Student: The target is the DUF7344 domain-containing protein from Haladaptatus, and the binder is a 79-residue minibinder.
Target sequence: MTVYLNIVVCYDAMMDTERDVRTIGETLPLDEQFDIVAHRRRRCILRCIETHGSPIALADLADEVAVREYESRLSDVPVEEVKRIYLSLYHKHVPKLADASVVEYDQKRHTVSLAERVGRVRVLLRLVEQRR
Starting binder: MSEEEKRQAQFKKRMGTYKEYVEKKVEKAKASGDEEELAKAEELRKQFDEKLAEAGDSPESREKVTMAILQLLDEYDNN

Folding the sequences together gives this model.
């Protein structure tokens, strides 16, 4: 699928118009990349998905974000905080990442997967994390 | 362990943790002596048990129930 999709996308760009060639090649505006990585929780989300693999259930993602942010076992994180994290993922962070095609959200299964543009954001994410 | 078995185990553990949270709310309300708070906490427990009983065997059902329960807990905590 991925190889086939890439071939079809390139072919369609040549057949339709030149307007989309630059979008396929560049993929995500720099301002949007910065906005995505500026929020600590979104950086944590992306690292959790990378470590766990995808697809990941939204509830499991929230648990893993909670563990990472509290630097503790899940049992030591207050349920109120896990709840707040889950709701923030559902209402704010996952939609924002999905709108940028950095992740894909399956509304039927409530799972999150890495998507086409994650590579662009991952580069910037690593620069932010290694600034020491 | 299969992916489905891992997800089922995680769901059961999560619901156990949330059940303990709900039971602590009921115990706190009992200790307060406030009849109105106890009724609110017991209603929370009733709704929690009802929503959990709606969970089927499918991944979709488990995730739907998880969201409904987290929203229930949030409403209780903020009201």
């Amino acid at each position: 699928m991925t190889v086939y999709l890439n071939i079809v996308v390139c072919y369609d760009a040549m057949m339709d118009t030149e307007r989309d060639v630059r979008t396929i090649g560049e993929t995500l505006p720099l301002d949007e990349q910065f906005d995505i990585v500026a929020h600590r929780r979104r950086r944590c989300i992306l690292r959790c998905i990378e470590t766990h693999g995808s697809p990941i259930a939204l509830a499991d993602l929230a648990d893993e974000v909670a563990v990472r942010e509290y630097e503790s076992r899940l049992s030591d994180v207050p349920v109120e905080e896990v709840k707040r994290i889950y709701l923030s993922l559902y209402h704010k962070h996952v939609p924002k990442l999905a709108d940028a095609s950095v992740v894909e959200y399956d509304q039927k299964r409530h799972t999150v997967s890495l998507a086409e543009r994650v590579g662009r954001v991952r580069v910037l994410l690593r620069l932010v994390e290694q600034r020491r | 362990m299969s992916e489905e078995e891992k997800r089922q185990a995680q769901f059961k553990k999560r619901m156990g943790t949330y059940k303990e949270y709900v039971e602590k709310k009921v115990e706190k309300a009992k200790a307060s002596g406030d009849e109105e708070e106890l009724a609110k906490a017991e209603e929370l427990r009733k709704q929690f048990d009802e929503k959990l009983a709606e969970a089927g065997d499918s991944p979709e059902s488990r995730e739907k129930v998880t969201m409904a329960i987290l929203q229930l807990l949030d409403e209780y905590d903020n009201n």
Nobody has made or assayed any binder discussed here; the structures and the effects on binding are all computer predictions.

Does the variant combining R7Q, Q10F, R14L and D77K leave the binding affinity of the binder intact?

Tutor: No, predicted affinity drops sharply. In the starting design, the binder's Arg14, on helix 1, sits against the target's Ala59 and forms salt bridges with its Asp60 and Asp63. Asp77, on helix 3, pairs with the target's Lys83, though it also lies near the like-charged Glu80. Arg7 and Gln10 make only slight contacts, with Pro55 and Asp60. With all four substitutions, the model no longer settles on a reliable placement. Leu14 cannot pair with acids and Lys77 would repel Lys83, which probably contributes, but the four changes can't be separated.

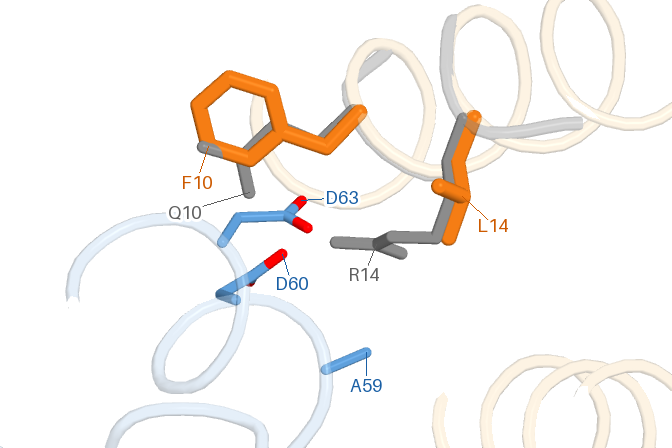
Substitutions R14L and Q10F near target residues Ala59, Asp60 and Asp63, with the old side chains gray, the new ones orange and the target's residues blue. The close-ups each come from a single predicted structure, whose polar contacts are dashed; the text goes by what most predictions agree on, which may be fewer bonds.

Student: So the starting design is still the running best. True or false: relative to it, Y18F alone would favor binding to the target?

Tutor: False; it is predicted to disfavor binding, and by a wide margin. Tyr18 is on helix 1, where its ring rests on the target's Val79. Phe18 keeps the ring and loses only the hydroxyl, yet the predicted complex becomes unreliable. The contacts don't explain so large a fall, since they show no hydrogen bond from that hydroxyl.

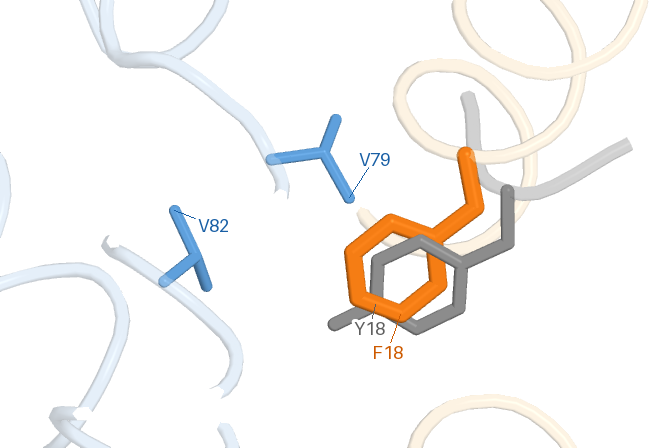
Substitution Y18F near target residues Val79 and Val82.

Student: Y18F comes up again, this time with T17G, Y21A and E63K. Is it true that this variant would leave binding to the target unaffected?

Tutor: No, binding is predicted to drop a long way. Thr17, Tyr18 and Tyr21 all meet the target's Val79 from helix 1, Thr17 only lightly. Glu63, on helix 3, lies against the target's His110. None of these contacts can be relied on afterward. Gly17 and Ala21 offer Val79 much less surface, a likely handicap, but Y18F already fails alone, so the other three can't be judged here.

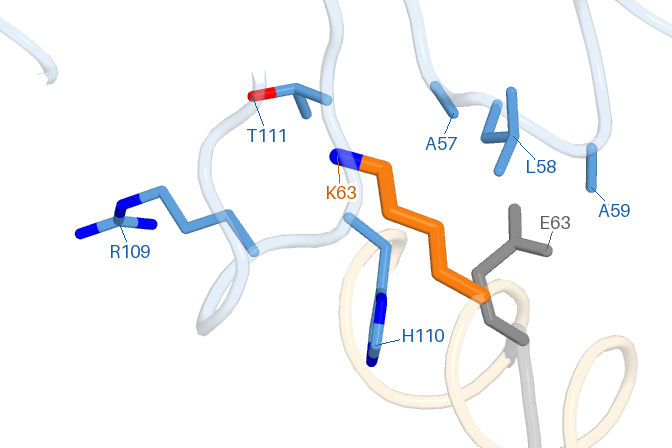
Substitution E63K near target residues Ala57, Leu58, Ala59, Arg109, His110 and Thr111.

Student: Following Q10M, P59I, E63Y and D77F together, how does the binder compare with the running best, still the starting design, in its binding to the target?

Tutor: It is predicted to bind much worse. Before the change, Gln10 grazes the target's Asp60, Pro59 has no steady contact, Glu63 lies on His110, and Asp77 pairs with Lys83. Afterward the model gives no trustworthy arrangement. The variant gives up two acids, and Phe77 can't form a salt bridge with Lys83; that may matter, but no single substitution can be blamed.

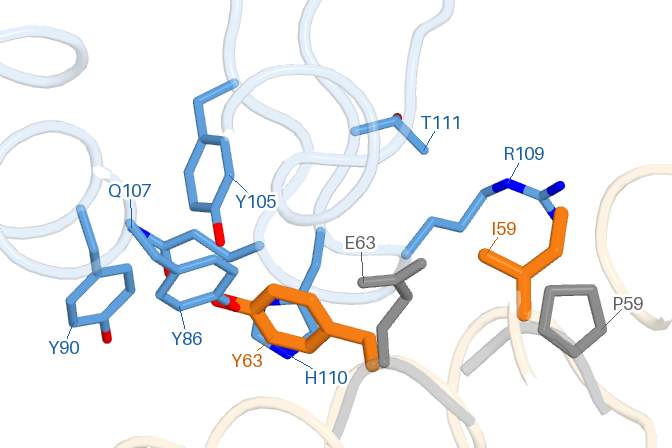
Substitutions E63Y and P59I near target residues Tyr86, Tyr90, Tyr105, Gln107, Arg109, His110 and Thr111.

Student: How does K64E, on its own, change affinity for the target?

Tutor: It probably raises it; the predicted gain is plain. Lys64, on helix 3, only brushes the target's His110. Glu64 lies against that histidine and hydrogen-bonds to it. Elsewhere, the binder's Lys25 picks up a salt bridge with the target's Glu80. An acid that can hydrogen-bond to His110 probably suits this spot better than lysine. Glu64 is carried forward.

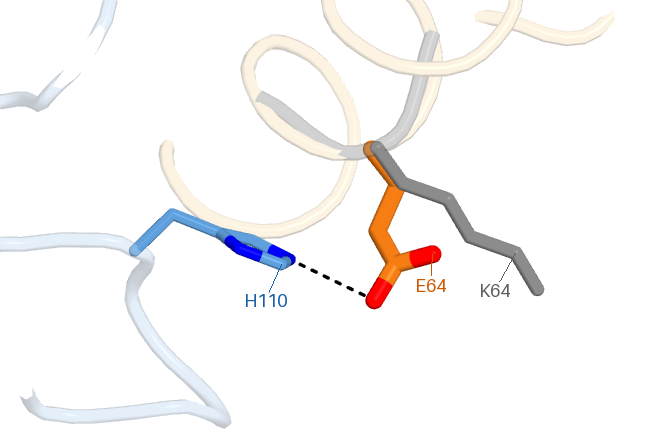
Substitution K64E near target residue His110.

Student: Before I put T17A on the order sheet, on top of Glu64, tell me: does it hurt binding to the target?

Tutor: Yes, predicted binding suffers badly. Thr17 makes only a light contact with the target's Val79, and Ala17 is smaller and has no hydroxyl. The model loses its confident placement, but so slight a contact doesn't account for the size of the drop. Thr17 stays.

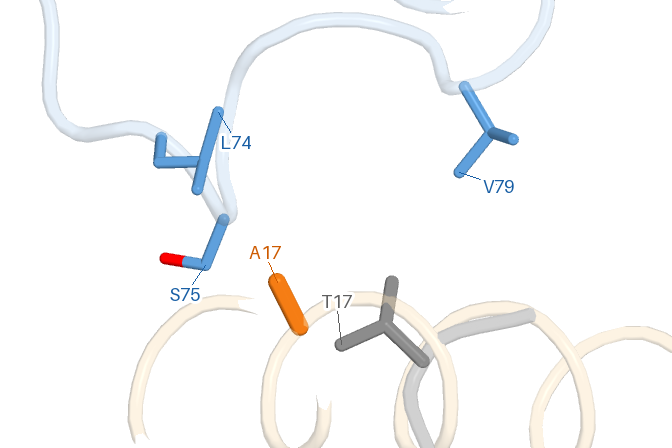
Substitution T17A near target residues Leu74, Ser75 and Val79.

Student: Does E64Q leave the binding affinity of the binder intact?

Tutor: No, affinity is predicted to fall steeply. Gln64 is nearly the same size as Glu64 but uncharged. Its hydrogen bond to the target's His110 disappears, leaving a glancing touch. Two contacts with the target's Glu80 also go: the hydrogen bond from Tyr21 and the salt bridge from Lys25. Glu63 gains a hydrogen bond to the backbone of Ala59, which evidently doesn't compensate. The lost negative charge is a plausible cause, and Glu64 remains.

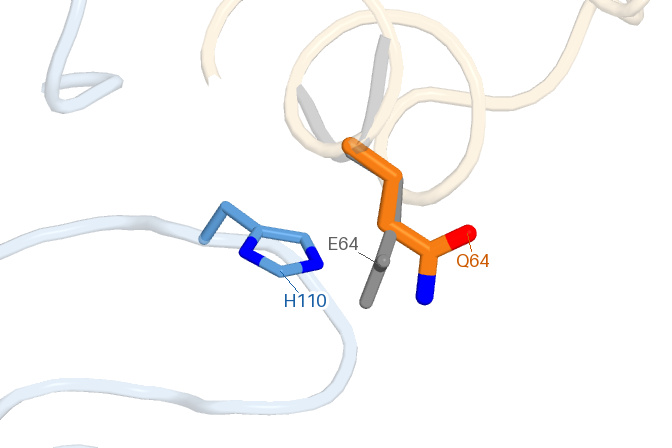
Substitution E64Q near target residue His110.

Student: True or false: relative to the running best, Y21I would favor binding to the target?

Tutor: False; it is predicted to disfavor binding strongly. In the running best, Tyr21 covers the target's Val79 and Glu80 and hydrogen-bonds to Glu80. Isoleucine is greasy enough for Val79 but has no ring and no polar group for Glu80. The predicted complex is no longer dependable, probably because Tyr21 serves both neighbors at once.

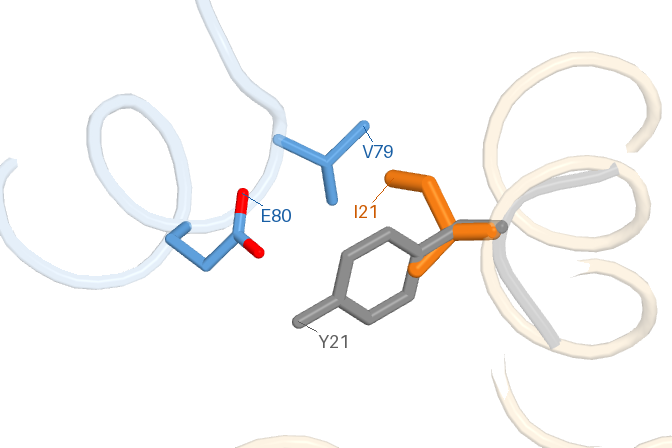
Substitution Y21I near target residues Val79 and Glu80.

Student: Arginine is long and could pair with Glu80. Is it true that Y21R would leave binding to the target unaffected?

Tutor: No, binding is predicted to drop, again by a lot. Arg21 has the right charge for the target's Glu80, but it replaces the aromatic ring that lies on Val79, and no reliable pose results. Charge alone apparently can't stand in for tyrosine here.

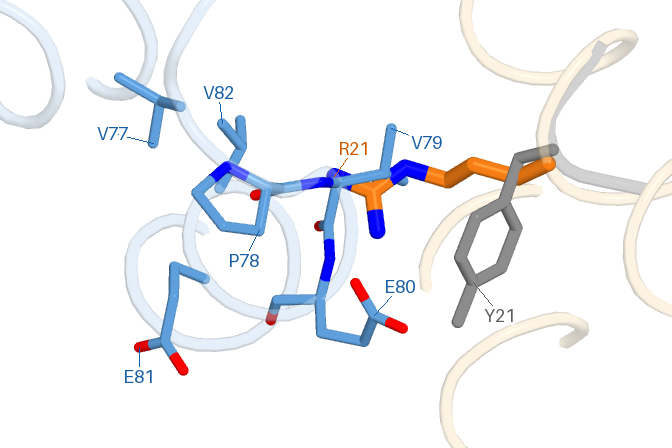
Substitution Y21R near target residues Val77, Pro78, Val79, Glu80, Glu81 and Val82.

Student: Following D74H, how does the binder compare with the running best in its binding to the target?

Tutor: It is predicted to bind far worse. Asp74, on helix 3, touches the target's Lys83 and Leu87 and forms a salt bridge with Lys83. Histidine has no negative charge to offer that lysine, which probably explains why the modelled interface falls apart. Asp74 is kept.

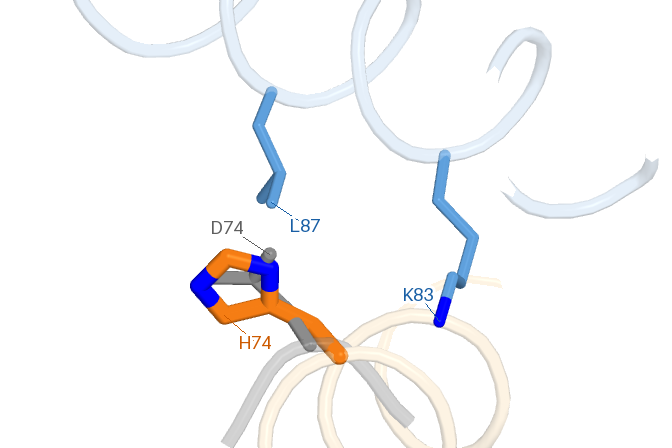
Substitution D74H near target residues Lys83 and Leu87.

Student: How does Q10R change affinity for the target?

Tutor: It probably raises it, with a plain predicted gain. Gln10 only skims the target's Asp60 and Asp63 from helix 1. Arg10 settles against Asp60 and forms a salt bridge with it. A positive charge facing this acidic patch is the likely reason. Arg10 joins Glu64 in the running best.

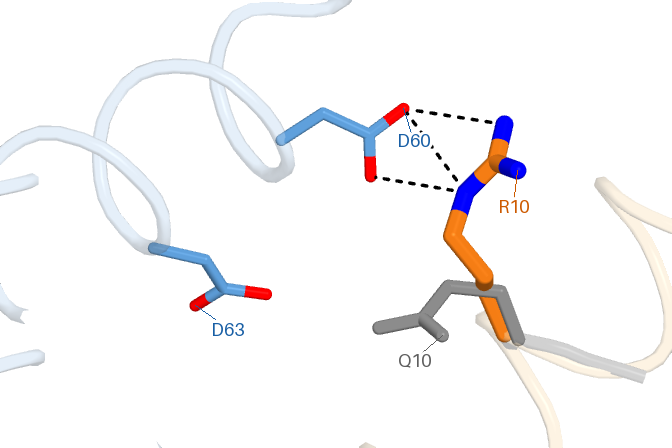
Substitution Q10R near target residues Asp60 and Asp63.

Student: Before I put Y18F, K25M, E60R and E64D on the order sheet together, tell me: do they hurt binding to the target?

Tutor: Yes, predicted binding suffers heavily. In the running best, Tyr18 covers the target's Val79, Lys25 pairs with Glu80, Glu60 pairs with Arg109 and also touches Lys108, and Glu64 now only grazes His110. No contact survives with confidence. Met25 gives up a charge, and Arg60 would repel Lys108 and Arg109. Both probably hurt, though the variant doesn't show how much each one matters.

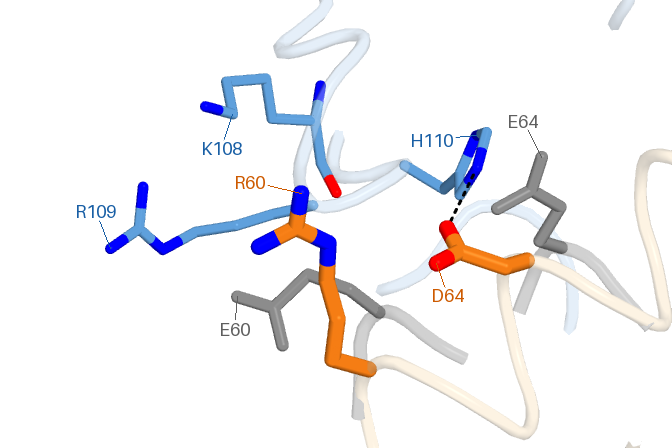
Substitutions E60R and E64D near target residues Lys108, Arg109 and His110.

Student: Does the variant with R7N, Y18F, P59F and L70Y leave the binding affinity of the binder intact?

Tutor: No, affinity is predicted to increase, plainly. Residue 7 has no steady contact before or after. Phe18 still covers the target's Val79. Phe59, on helix 3, reaches Arg109 and Thr111, where Pro59 touched nothing steadily. Tyr70 keeps Leu70's contacts with Lys83 and Tyr86 and adds Val82. Glu64 regains its hydrogen bond to His110, while Tyr21 and Lys25 lose their polar links to Glu80. The added aromatic surface at 59 and 70 may be what helps, but the substitutions aren't tested singly. Y18F is tolerated in this company, although it fails alone in the starting design. All four are carried forward.

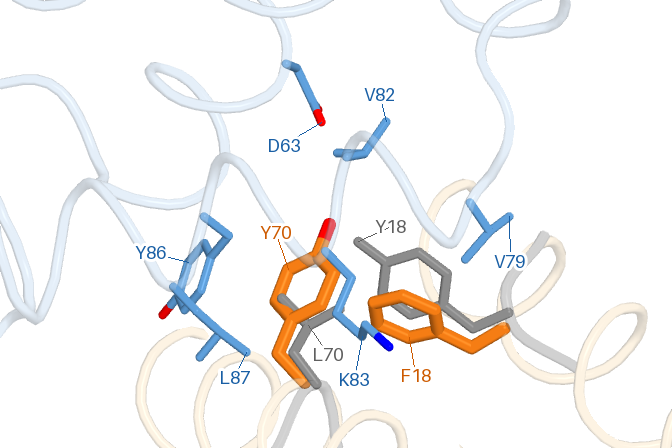
Substitutions L70Y and Y18F near target residues Asp63, Val79, Val82, Lys83, Tyr86 and Leu87.

Student: True or false: relative to this new running best, R14P would favor binding to the target?

Tutor: False; it is predicted to disfavor binding severely. Arg14 still touches the target's Ala59 and pairs with Asp60 and Asp63. Proline has no charge for those acids and also tends to break a helix, so either effect could explain why no dependable pose remains.

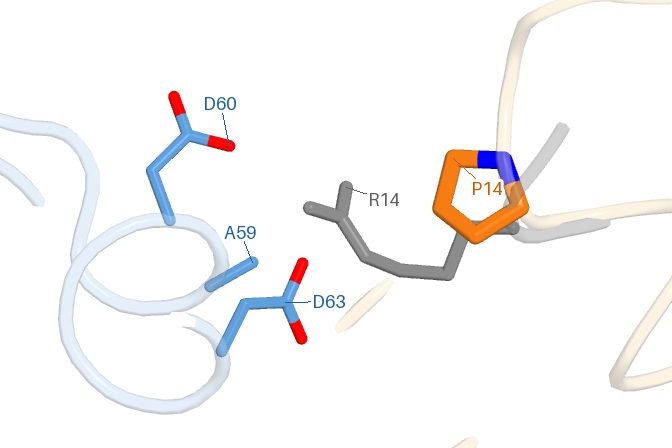
Substitution R14P near target residues Ala59, Asp60 and Asp63.

Student: Is it true that E64R would leave binding to the target unaffected?

Tutor: Yes, it is predicted to be essentially unaffected. Arg64 loses Glu64's hydrogen bond and only grazes the target's His110, yet the prediction hardly moves. The contacts don't explain this tolerance. It does suggest that the acid at 64 matters less in this later design than it did when E64Q was tried. With no gain, Glu64 stays.

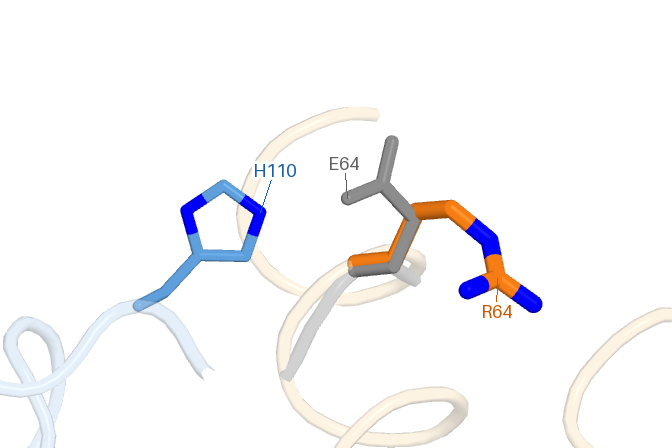
Substitution E64R near target residue His110.

Student: Following F59E, T66M, Y70F and D74E, how does the binder compare with the running best in its binding to the target?

Tutor: It is predicted to bind much worse. Phe59 had covered the target's Arg109 and Thr111, Thr66 had brushed Ala59, Tyr70 had lain on Val82, Lys83 and Tyr86, and Asp74 had paired with Lys83. The model can no longer place the binder with confidence. Glu74 keeps the negative charge but is longer, and Phe70 loses only a hydroxyl. The contacts don't show which change does the damage.

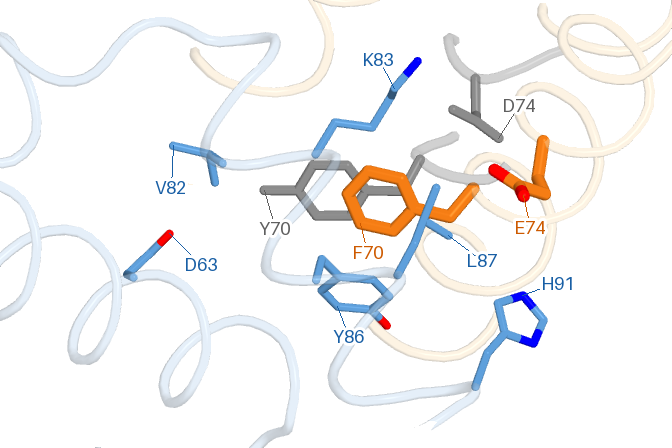
Substitutions Y70F and D74E near target residues Asp63, Val82, Lys83, Tyr86, Leu87 and His91.

Student: Which design is best overall, then, and what does this target want from a binder?

Tutor: The best is the design carrying K64E, Q10R, R7N, Y18F, P59F and L70Y, predicted to bind far better than the starting one.
Final binder: MSEEEKNQARFKKRMGTFKEYVEKKVEKAKASGDEEELAKAEELRKQFDEKLAEAGDSFESREEVTMAIYQLLDEYDNN

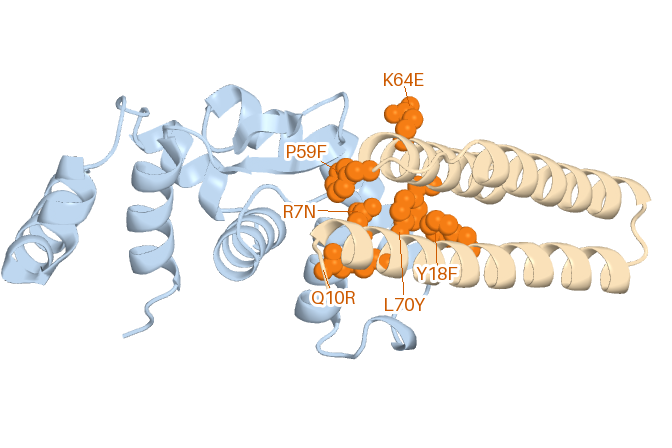
The whole final complex, with the target pale blue, the binder pale orange and the side chains that differ from the start shown as orange spheres.

On helix 1, the predictions favor arginine at 10 and 14, facing the target's acidic Asp60 and Asp63. Uncharged replacements at 14 fail, though one came in a group and the other was proline. Tyrosine is favored at 21, against Val79 and Glu80: alanine, isoleucine and arginine all fail there, alanine only in a group. An aromatic suits 18, but whether phenylalanine is accepted depends on the rest of the design. Thr17 is best left alone, for reasons the contacts don't reveal.

On helix 3, aspartate at 74 is favored opposite Lys83; histidine fails, and glutamate fails within a group. Asp77 also pairs with Lys83, and Glu60 with Arg109, so acids look sensible there, though their replacements were only tried in groups. The same caution applies to Glu63 beside His110. Aromatics at 59 and 70 look useful, again on grouped evidence. Position 64 depends on context: glutamate improves on lysine and glutamine fails, yet arginine is later tolerated.

Overall, the predictions favor positive charge toward Asp60 and Asp63, negative charge toward Lys83 and Arg109, and aromatic surface over Val79 and around Tyr86. They advise against swapping out Arg14, Tyr21 or Asp74, and against placing proline within helix 1's contact face.